The target is Immunity protein Imm1 from Rugosimonospora, possibly a single domain of it: MTTYTMAWGWDDDDPSGQHTIRVQTVEDVDTALNRLASDGAVRVIDVYEGVWAEGQPTPPYGFQLVWGHPERAALTWLGDDPAIAADPSLPEWTEPIPNDQDETPPHHTRITPAQVREALHQYIHTRRQPTNVRWEQH

The starting binder is a nanobody, numbered sequentially along its chain: QVQLQESGGGLVQAGGSLRLSCAASGSKISGALMTWYRQAPGKQREWVATMIQGGLTQYASSVEGRFTLSRDNAKNTVYLQMNSLKPEDTAVYYCNLLKRIVLYWGQGTQVTVSS

This is the structural model for those sequences.
């Protein structure tokens, strides 16, 4: 069973102070996402396969996402062809969405929390880039 | 505005070494994911190495043991030390910075390894 890491809350000057959770199942992911949204904070969260430690191999693929806003989220895929996620039927949110690290540009807000949750579910199951959203390369 | 400038590419014989630099402005590298990609003519871009925010590194299997990623936070610069170079390493090397879901790219630096 593959272990994934969700991490958030680092400081640019002291990244060792970040929070991490290990997840293996869709239920683990949902519990973490629900908990992280429950206090009204909007966070930048890294999600990647494995446990990143000295001497341990990890895959190059994963996400950085914005989570906690009730209407919108953001999702950036890291891999050989990095890309931002979008739903082509959604307009940009009306203003930048503040988060714990900075603000989320409106261009990145063209995706919903439900779509991010489904994307993470697919990632946990397949270990591959999710297909439920459109990917736009930079 | 975040900008990345790669340097250090050039022509080198197989078995030789080069050190690539990626100098960043407009964002601290210690708070970002720093990645090197490469693209050879007629091929898709491929991942080479990543340094995560805490400084830990990960390498593609094709370069592991030969390439070393490091950083100098005071100069806001990431380095890719490339040893035991092979003709297959010939490519344009791109630096990428992920800052808070936003991707930034440098212009690239050419590495050519002659046999």

Every structure and binding outcome described here is a computational prediction rather than a measurement.

## Variant 1: I101Q/V102S

Both replacements lie in the binder's CDR3. Ile101 makes backbone hydrogen bonds to target Gln64 and Thr76 and nestles against Leu65, Val66 and His108, while binder Val102 rests on target Pro105. I'd call I101Q/V102S a predicted loser for binding, and the parent sequence stays. The variant cannot be placed reliably on the target. Burying a polar amide at 101 may be costly, but the two changes are not separated.

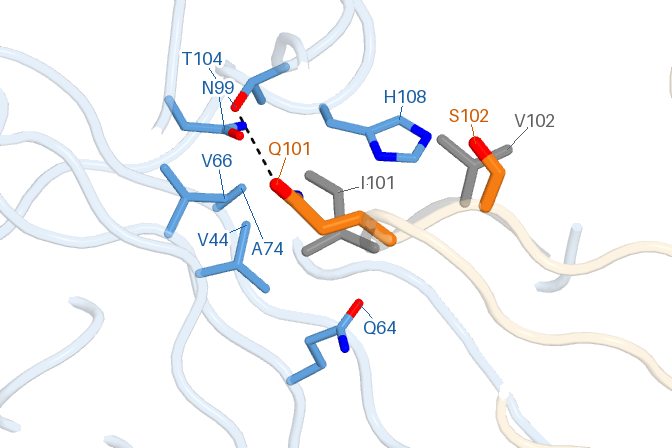
I101Q/V102S near target Gln64, Val66 and His108, with old side chains gray, new ones orange and target residues blue. Dashes in these pictures mark polar contacts in a single prediction; the discussion ignores those that don't recur across predictions.

## Variant 2: I101V/V102E

The same binder positions change, Ile101 against the target's strands and Val102 beside target Pro105. I101V/V102E is a predicted gain for binding and becomes the parent sequence. Val101 keeps the backbone bonds and packing, adding target Ala74 and Pro105, while Glu102 hydrogen-bonds to target His108. A compact hydrophobe followed by an acceptor for histidine seems to suit this site, though either could account for the gain.

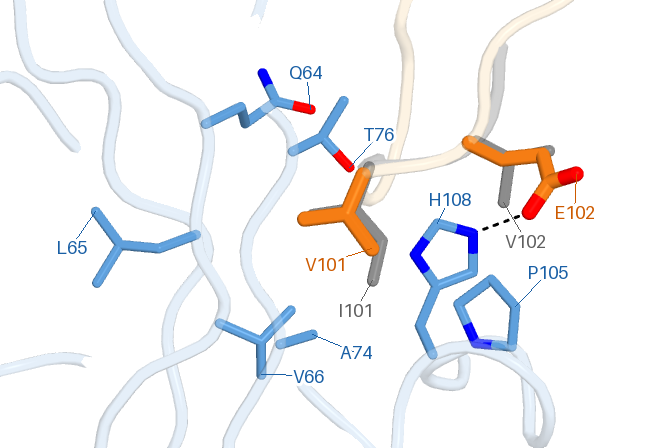
I101V/V102E with target Gln64, Val66, Ala74, Pro105 and His108.

## Variant 3: G54A

Gly54, in the binder's CDR2, only grazes target Pro15. For the G54A variant, the interface is predicted to bind better, so Ala54 is carried forward. The new methyl meets target Ser16, and binder Thr50 and Ile52 gain contact with target Trp52. Alanine may steady the loop as well as adding a little surface.

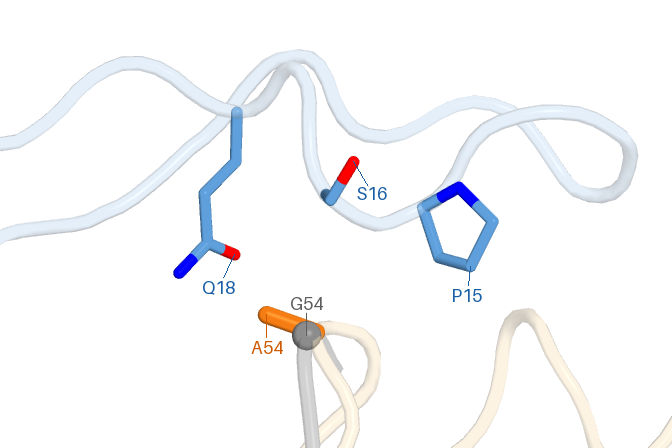
G54A beside target Pro15, Ser16 and Gln18.

## Variant 4: L33F

Leu33, in the binder's CDR1, leans on target Leu78. The L33F variant's predicted engagement with the target fades sharply, and the parent sequence is kept. No dependable binding arrangement emerges, so contacts cannot explain the loss or show whether the ring itself is at fault.

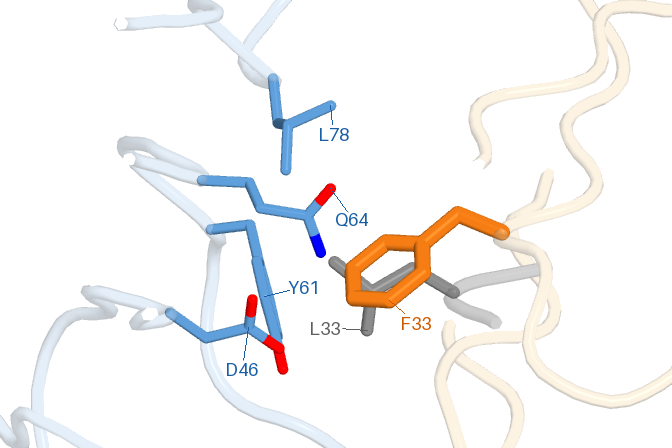
L33F near target Asp46, Tyr61, Gln64 and Leu78.

## Variant 5: R100S

The binder's CDR3 Arg100 bonds through its backbone to target Gln64 and lies along target Gln101 and Asp102. I'd call R100S a predicted winner for binding, and it joins the parent sequence. Ser100 keeps the Gln64 bond and adds hydrogen bonds to target Asn99 and the Glu103 backbone. Although this target loop is acidic, it appears to favor a short, close-fitting polar group over a long cation.

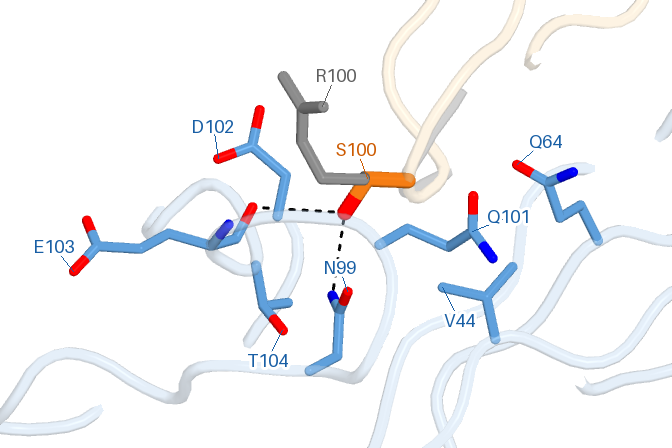
R100S with target Gln64, Asn99, Asp102 and Glu103.

## Variant 6: K99R

Lys99, also in the binder's CDR3, lightly brushes target Gln64 and Gln101. K99R is predicted to be binding-neutral, so lysine stays. Arg99 reaches the backbone of target Gln101, but such a peripheral hydrogen bond may offer little over one to water.

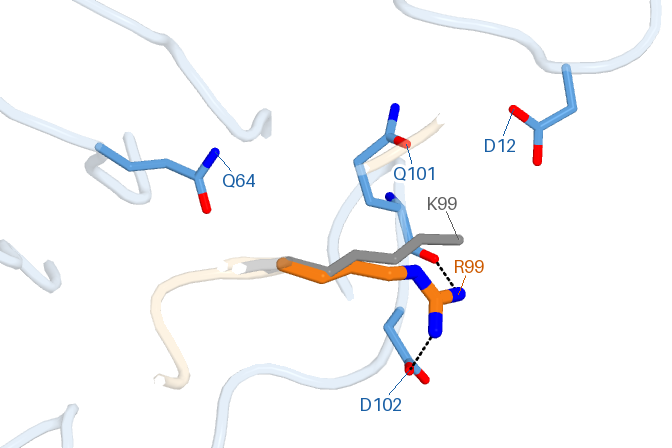
K99R near target Gln64, Gln101 and Asp102.

## Variant 7: E102I

Binder Glu102 now touches target Pro105 and hydrogen-bonds to His107 and His108 in a target helix. For the E102I variant, the modelled interface binds no differently, and glutamate is retained. Ile102 sits against Pro105 and His108, and binder Trp105 gains contact with target His138, while binder residues 100 and 101 each lose a hydrogen bond. Nonpolar contact apparently offsets the lost polar bonds, so a charge is not essential here.

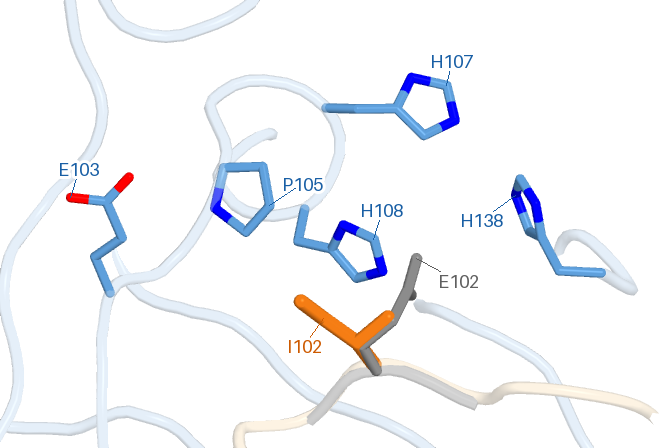
E102I beside target Pro105, His107 and His108.

## Variant 8: Q53F/V101A

The binder's CDR2 Gln53 touches target Trp10 and hydrogen-bonds to Asp46, while binder Val101 fills the site around target Val66 and Ala74. The Q53F/V101A variant's predicted engagement fades steeply, leaving the parent sequence in place. Phe53 contacts Trp10 and Asp46 but cannot make the hydrogen bond. Ala101 keeps its backbone bonds yet loses its side-chain packing. An underfilled pocket is a plausible cause, although Phe53 may contribute.

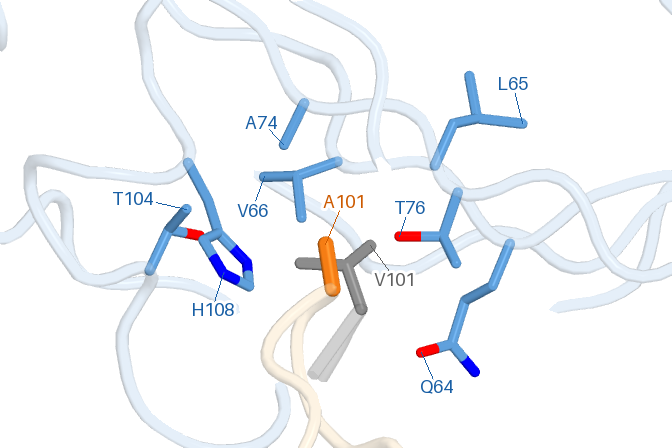
The V101A replacement with target Leu65, Val66, Ala74 and His108.

## Variant 9: I52W/Q58K/L98F/K99L

In the binder's CDR2, Ile52 contacts target Trp52, and Gln58 contacts target Thr58 and Pro59. In CDR3, Leu98 lies against target Gln64 and Leu78, and Lys99 skims target Gln64 and Gln101. I'd call this combination a heavy predicted loser, and none of it is kept. The model finds no trustworthy placement. Added bulk at 52 and 98 could crowd the interface, but no single replacement can be blamed.

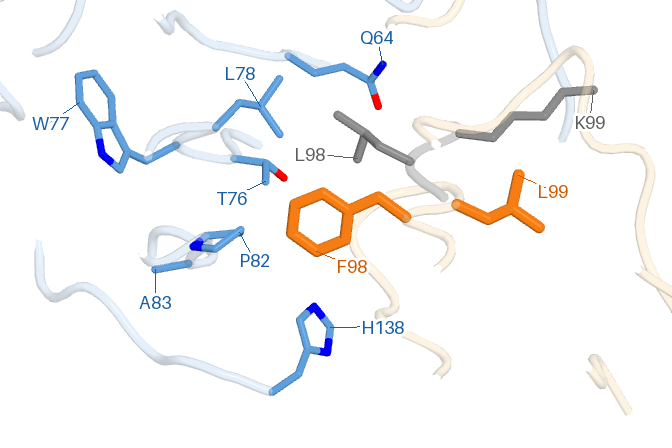
L98F and K99L near target Gln64, Thr76 and Leu78.

## Variant 10: L98F

Binder Leu98, against target Gln64 and Leu78, now changes alone. L98F is a large predicted loss for binding, so leucine stays. Phe98 keeps both neighbors and adds target Thr76, but binder Gln53 loses its bond to target Asp46. The contacts do not readily explain so large a drop; the rigid ring may fit less well than leucine. This replacement could account for much of the preceding result.

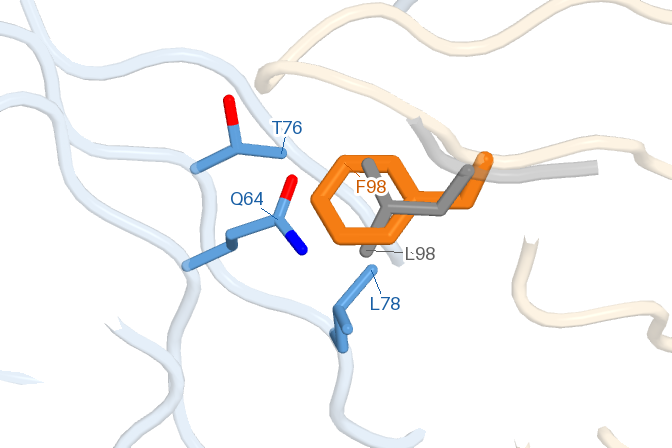
L98F with target Gln64, Thr76 and Leu78.

## Variant 11: Q53L/L56F/L98R/L103T

The binder's Gln53 meets target Trp10 and Asp46, and its Leu56 meets target Trp52. Its Leu98 touches target Gln64 and Leu78, and its Leu103 covers target Thr76 and Pro82. For this variant, the interface is predicted to bind far worse, and the parent sequence stands. Its placement is too uncertain to interpret. Making both CDR3 leucines polar may spoil a nonpolar patch, though the CDR2 replacements could matter too.

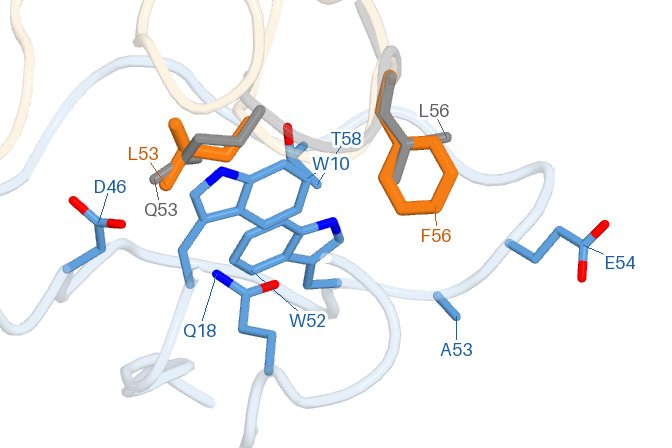
L56F and Q53L, laid onto the parent's pose, near target Trp10, Asp46 and Trp52.

## Variant 12: G31P/L56M/S100R/E102D

The binder's CDR1 Gly31 grazes target Trp10 and Asp12, and its Leu56 touches target Trp52. Its Ser100 bonds to target Gln64, Asn99 and Glu103, and its Glu102 to both helix histidines. This variant's predicted engagement fades greatly, and it is dropped. Pro31 makes only glancing contact, Met56 has no stable partner, and binder Asp102 bonds to target His108 alone. Arg100 forms a salt bridge with target Asp102 but gives up serine's bonds to Asn99 and Glu103. That agrees with the earlier preference for serine without isolating the cause.

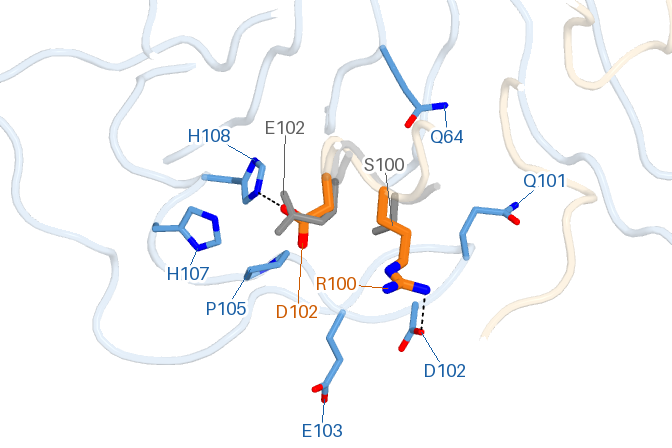
S100R and E102D with target Asp102, Glu103, His107 and His108.

## Variant 13: L33Y

In the present parent sequence, Leu33 only skirts target Asp46, Gln64 and Leu78. I'd call L33Y neutral for predicted binding, and it is not adopted. Tyr33 lies against Asp46 and hydrogen-bonds to it, while binder Gln53 loses its own bond there, which suggests an even exchange. A ring can evidently fit at 33.

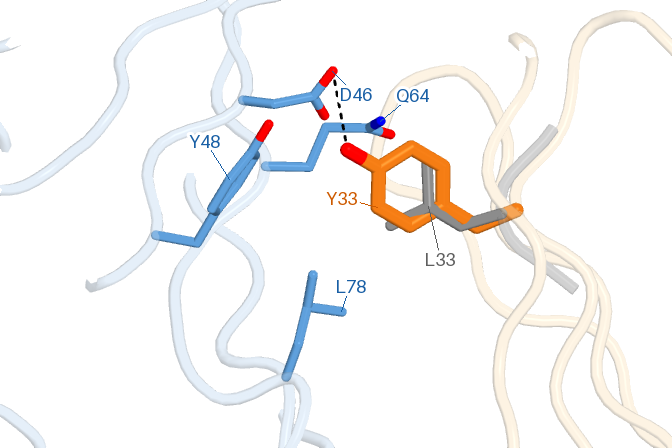
L33Y beside target Asp46, Tyr48 and Leu78.

## Variant 14: S30G/I52L/Q53E/L103H

The binder's CDR1 Ser30 makes a backbone bond to target Trp10, and its Ile52 touches target Trp52. Its Gln53 meets target Trp10 and Asp46, and its Leu103 meets target Thr76 and Pro82. The set is a large predicted loss for binding and is discarded. No convincing complex is modelled. Glu53 might repel Asp46, and His103 might suit the proline surface poorly, but neither is tested alone.

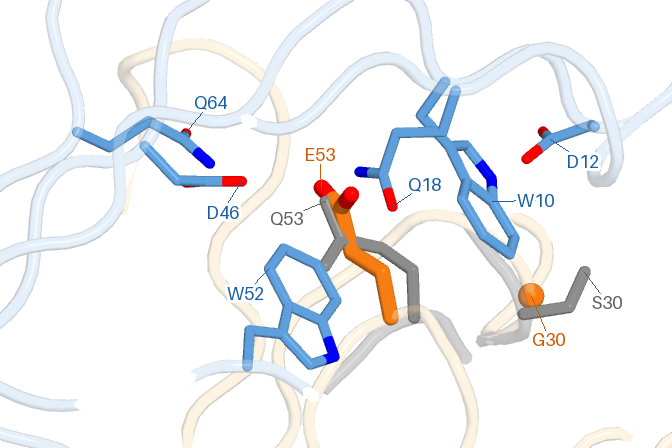
Q53E and S30G, laid onto the parent's pose, near target Trp10, Asp12 and Asp46.

## Variant 15: L33F/I52N/L56G/Q58A

Binder Leu33 sits loosely near target Asp46, Gln64 and Leu78. Binder Ile52 and Leu56 both contact target Trp52, and binder Gln58 contacts target Thr58 and Pro59. For this variant, the interface is predicted to bind better, and all four replacements enter the parent sequence.

Phe33 rests against Asp46 and Asn52 keeps the tryptophan contact, while Gly56 and Ala58 largely withdraw. Binder framework residues Gln44 and Arg45 gain hydrogen bonds to target Asp81, although binder Tyr37 and Gln53 lose bonds to target Gly79 and Asp46, respectively. A slimmer CDR2 may let the framework settle differently. L33F fared badly alone in an earlier parent, so its effect seems to depend on context.

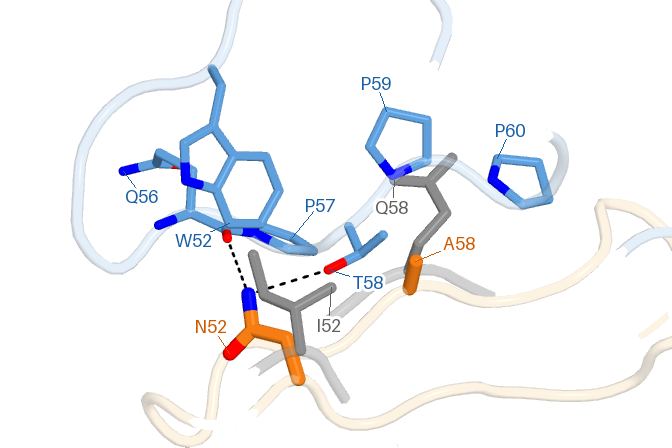
Q58A and I52N with target Trp52, Thr58 and Pro59.

## Variant 16: V101Y

Binder Val101 bonds through its backbone to target Gln64 and Thr76, with its side chain among Leu65, Val66, Ala74 and His108. The V101Y variant's predicted engagement fades drastically, so valine remains. Tyr101 keeps those backbone bonds, reaches target Val44 and hydrogen-bonds to target Asn99 and Thr104. However, binder Ser100 loses its bonds to Gln64, Asn99 and Glu103. The ring probably outgrows the pocket and displaces its neighbor.

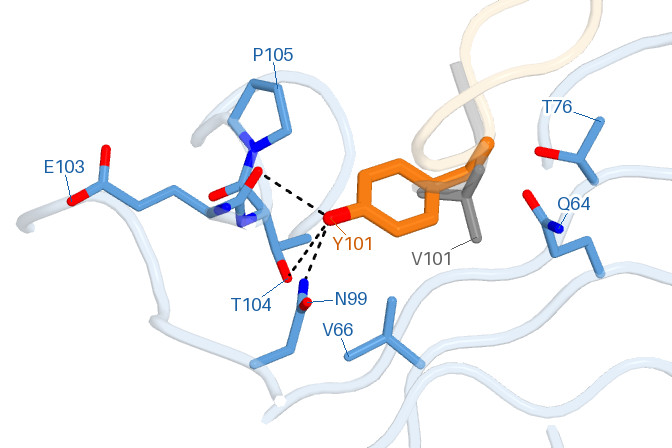
V101Y with target Gln64, Val66, Asn99 and Thr104.

## Variant 17: F33Y/V101L/E102N/L103E

Binder Phe33 contacts target Asp46. In CDR3, Val101 occupies the target's Val66 pocket, Glu102 bonds to the helix histidines, and Leu103 covers target Thr76 and Pro82. I'd call this set a major predicted loser, and the parent sequence is unchanged. With no reliable bound structure, the cause is open. Tyrosine at 33 was tolerated earlier, which casts suspicion on CDR3, perhaps the new charge at 103.

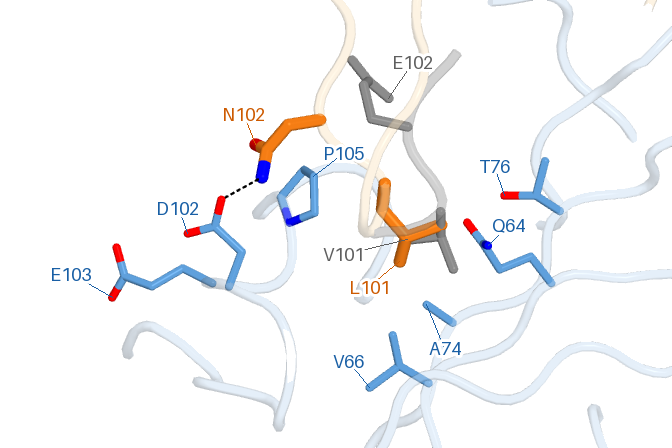
V101L and E102N near target Val66, Ala74 and Pro105.

## Variant 18: S30L/G56K/L98I/E102G

Binder Ser30 brushes target Trp10 and Asp12, and binder Gly56 has no lasting partner. Binder Leu98 touches target Gln64 and Leu78, and binder Glu102 engages target Pro105, His107 and His108. The combination is a large predicted loss for binding and is not kept. The nanobody shifts position. Leu30 reaches target Asp12 and Pro15, Lys56 grazes target Trp52, Ile98 trades Gln64 for Thr76, and Gly102 nearly loses contact. Binder Arg45 gains a salt bridge to target Asp81, but Gln44 lets go of it. Loosened CDR3 anchoring may explain the shift.

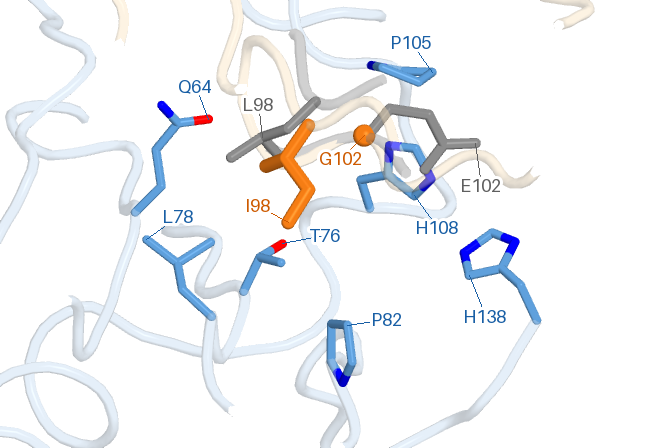
L98I and E102G with target Gln64, Leu78, Pro105 and His108.

## The resulting design

The best design overall is variant 15, carrying L33F/I52N/G54A/L56G/Q58A/R100S/I101V/V102E. It is predicted to bind far better than the starting nanobody, with a confidently modelled interface.

Its sequence is: QVQLQESGGGLVQAGGSLRLSCAASGSKISGAFMTWYRQAPGKQREWVATMNQAGGTAYASSVEGRFTLSRDNAKNTVYLQMNSLKPEDTAVYYCNLLKSVELYWGQGTQVTVSS

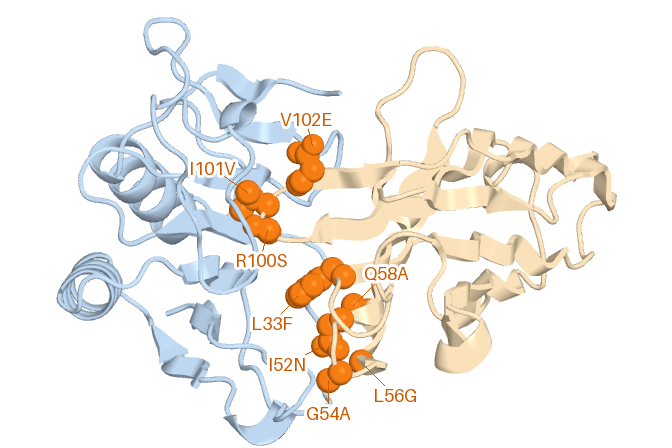
The whole final complex, with the target pale blue, the binder pale orange and side chains that differ from the start as orange spheres.

## What the predictions favor

The predictions favor a closely fitted CDR3 whose backbone bonds to target Gln64 and Thr76. Binder position 101 suits a compact branched hydrophobe, best represented by valine, against target Leu65, Val66, Ala74 and His108. Position 100 favors serine, bonding to target Asn99 and Glu103, while 102 accepts glutamate or isoleucine beside target Pro105 and His108. Leucines at 98 and 103 cover target Leu78, Thr76 and Pro82, although 103 was only ever changed in combinations.

The binder's framework supplies another anchor, with Tyr37, Gln44, Arg45, Trp47 and Trp105 engaging the target loop from Leu78 to Pro82, plus Pro60 and His138. These positions were never varied. Binder Phe33 meets target Asp46, and a slim CDR2 keeps Asn52 on target Trp52, with Gln53 and Ala54 on target Trp10. Positions 33, 52, 56 and 58 are supported only as a set.

The predictions argue against rings at 98 or 101 and arginine at 100, and more tentatively against alanine or glutamine at 101 and polar residues at 103. Extra contacts seem worth little here when they disturb the fit of CDR3.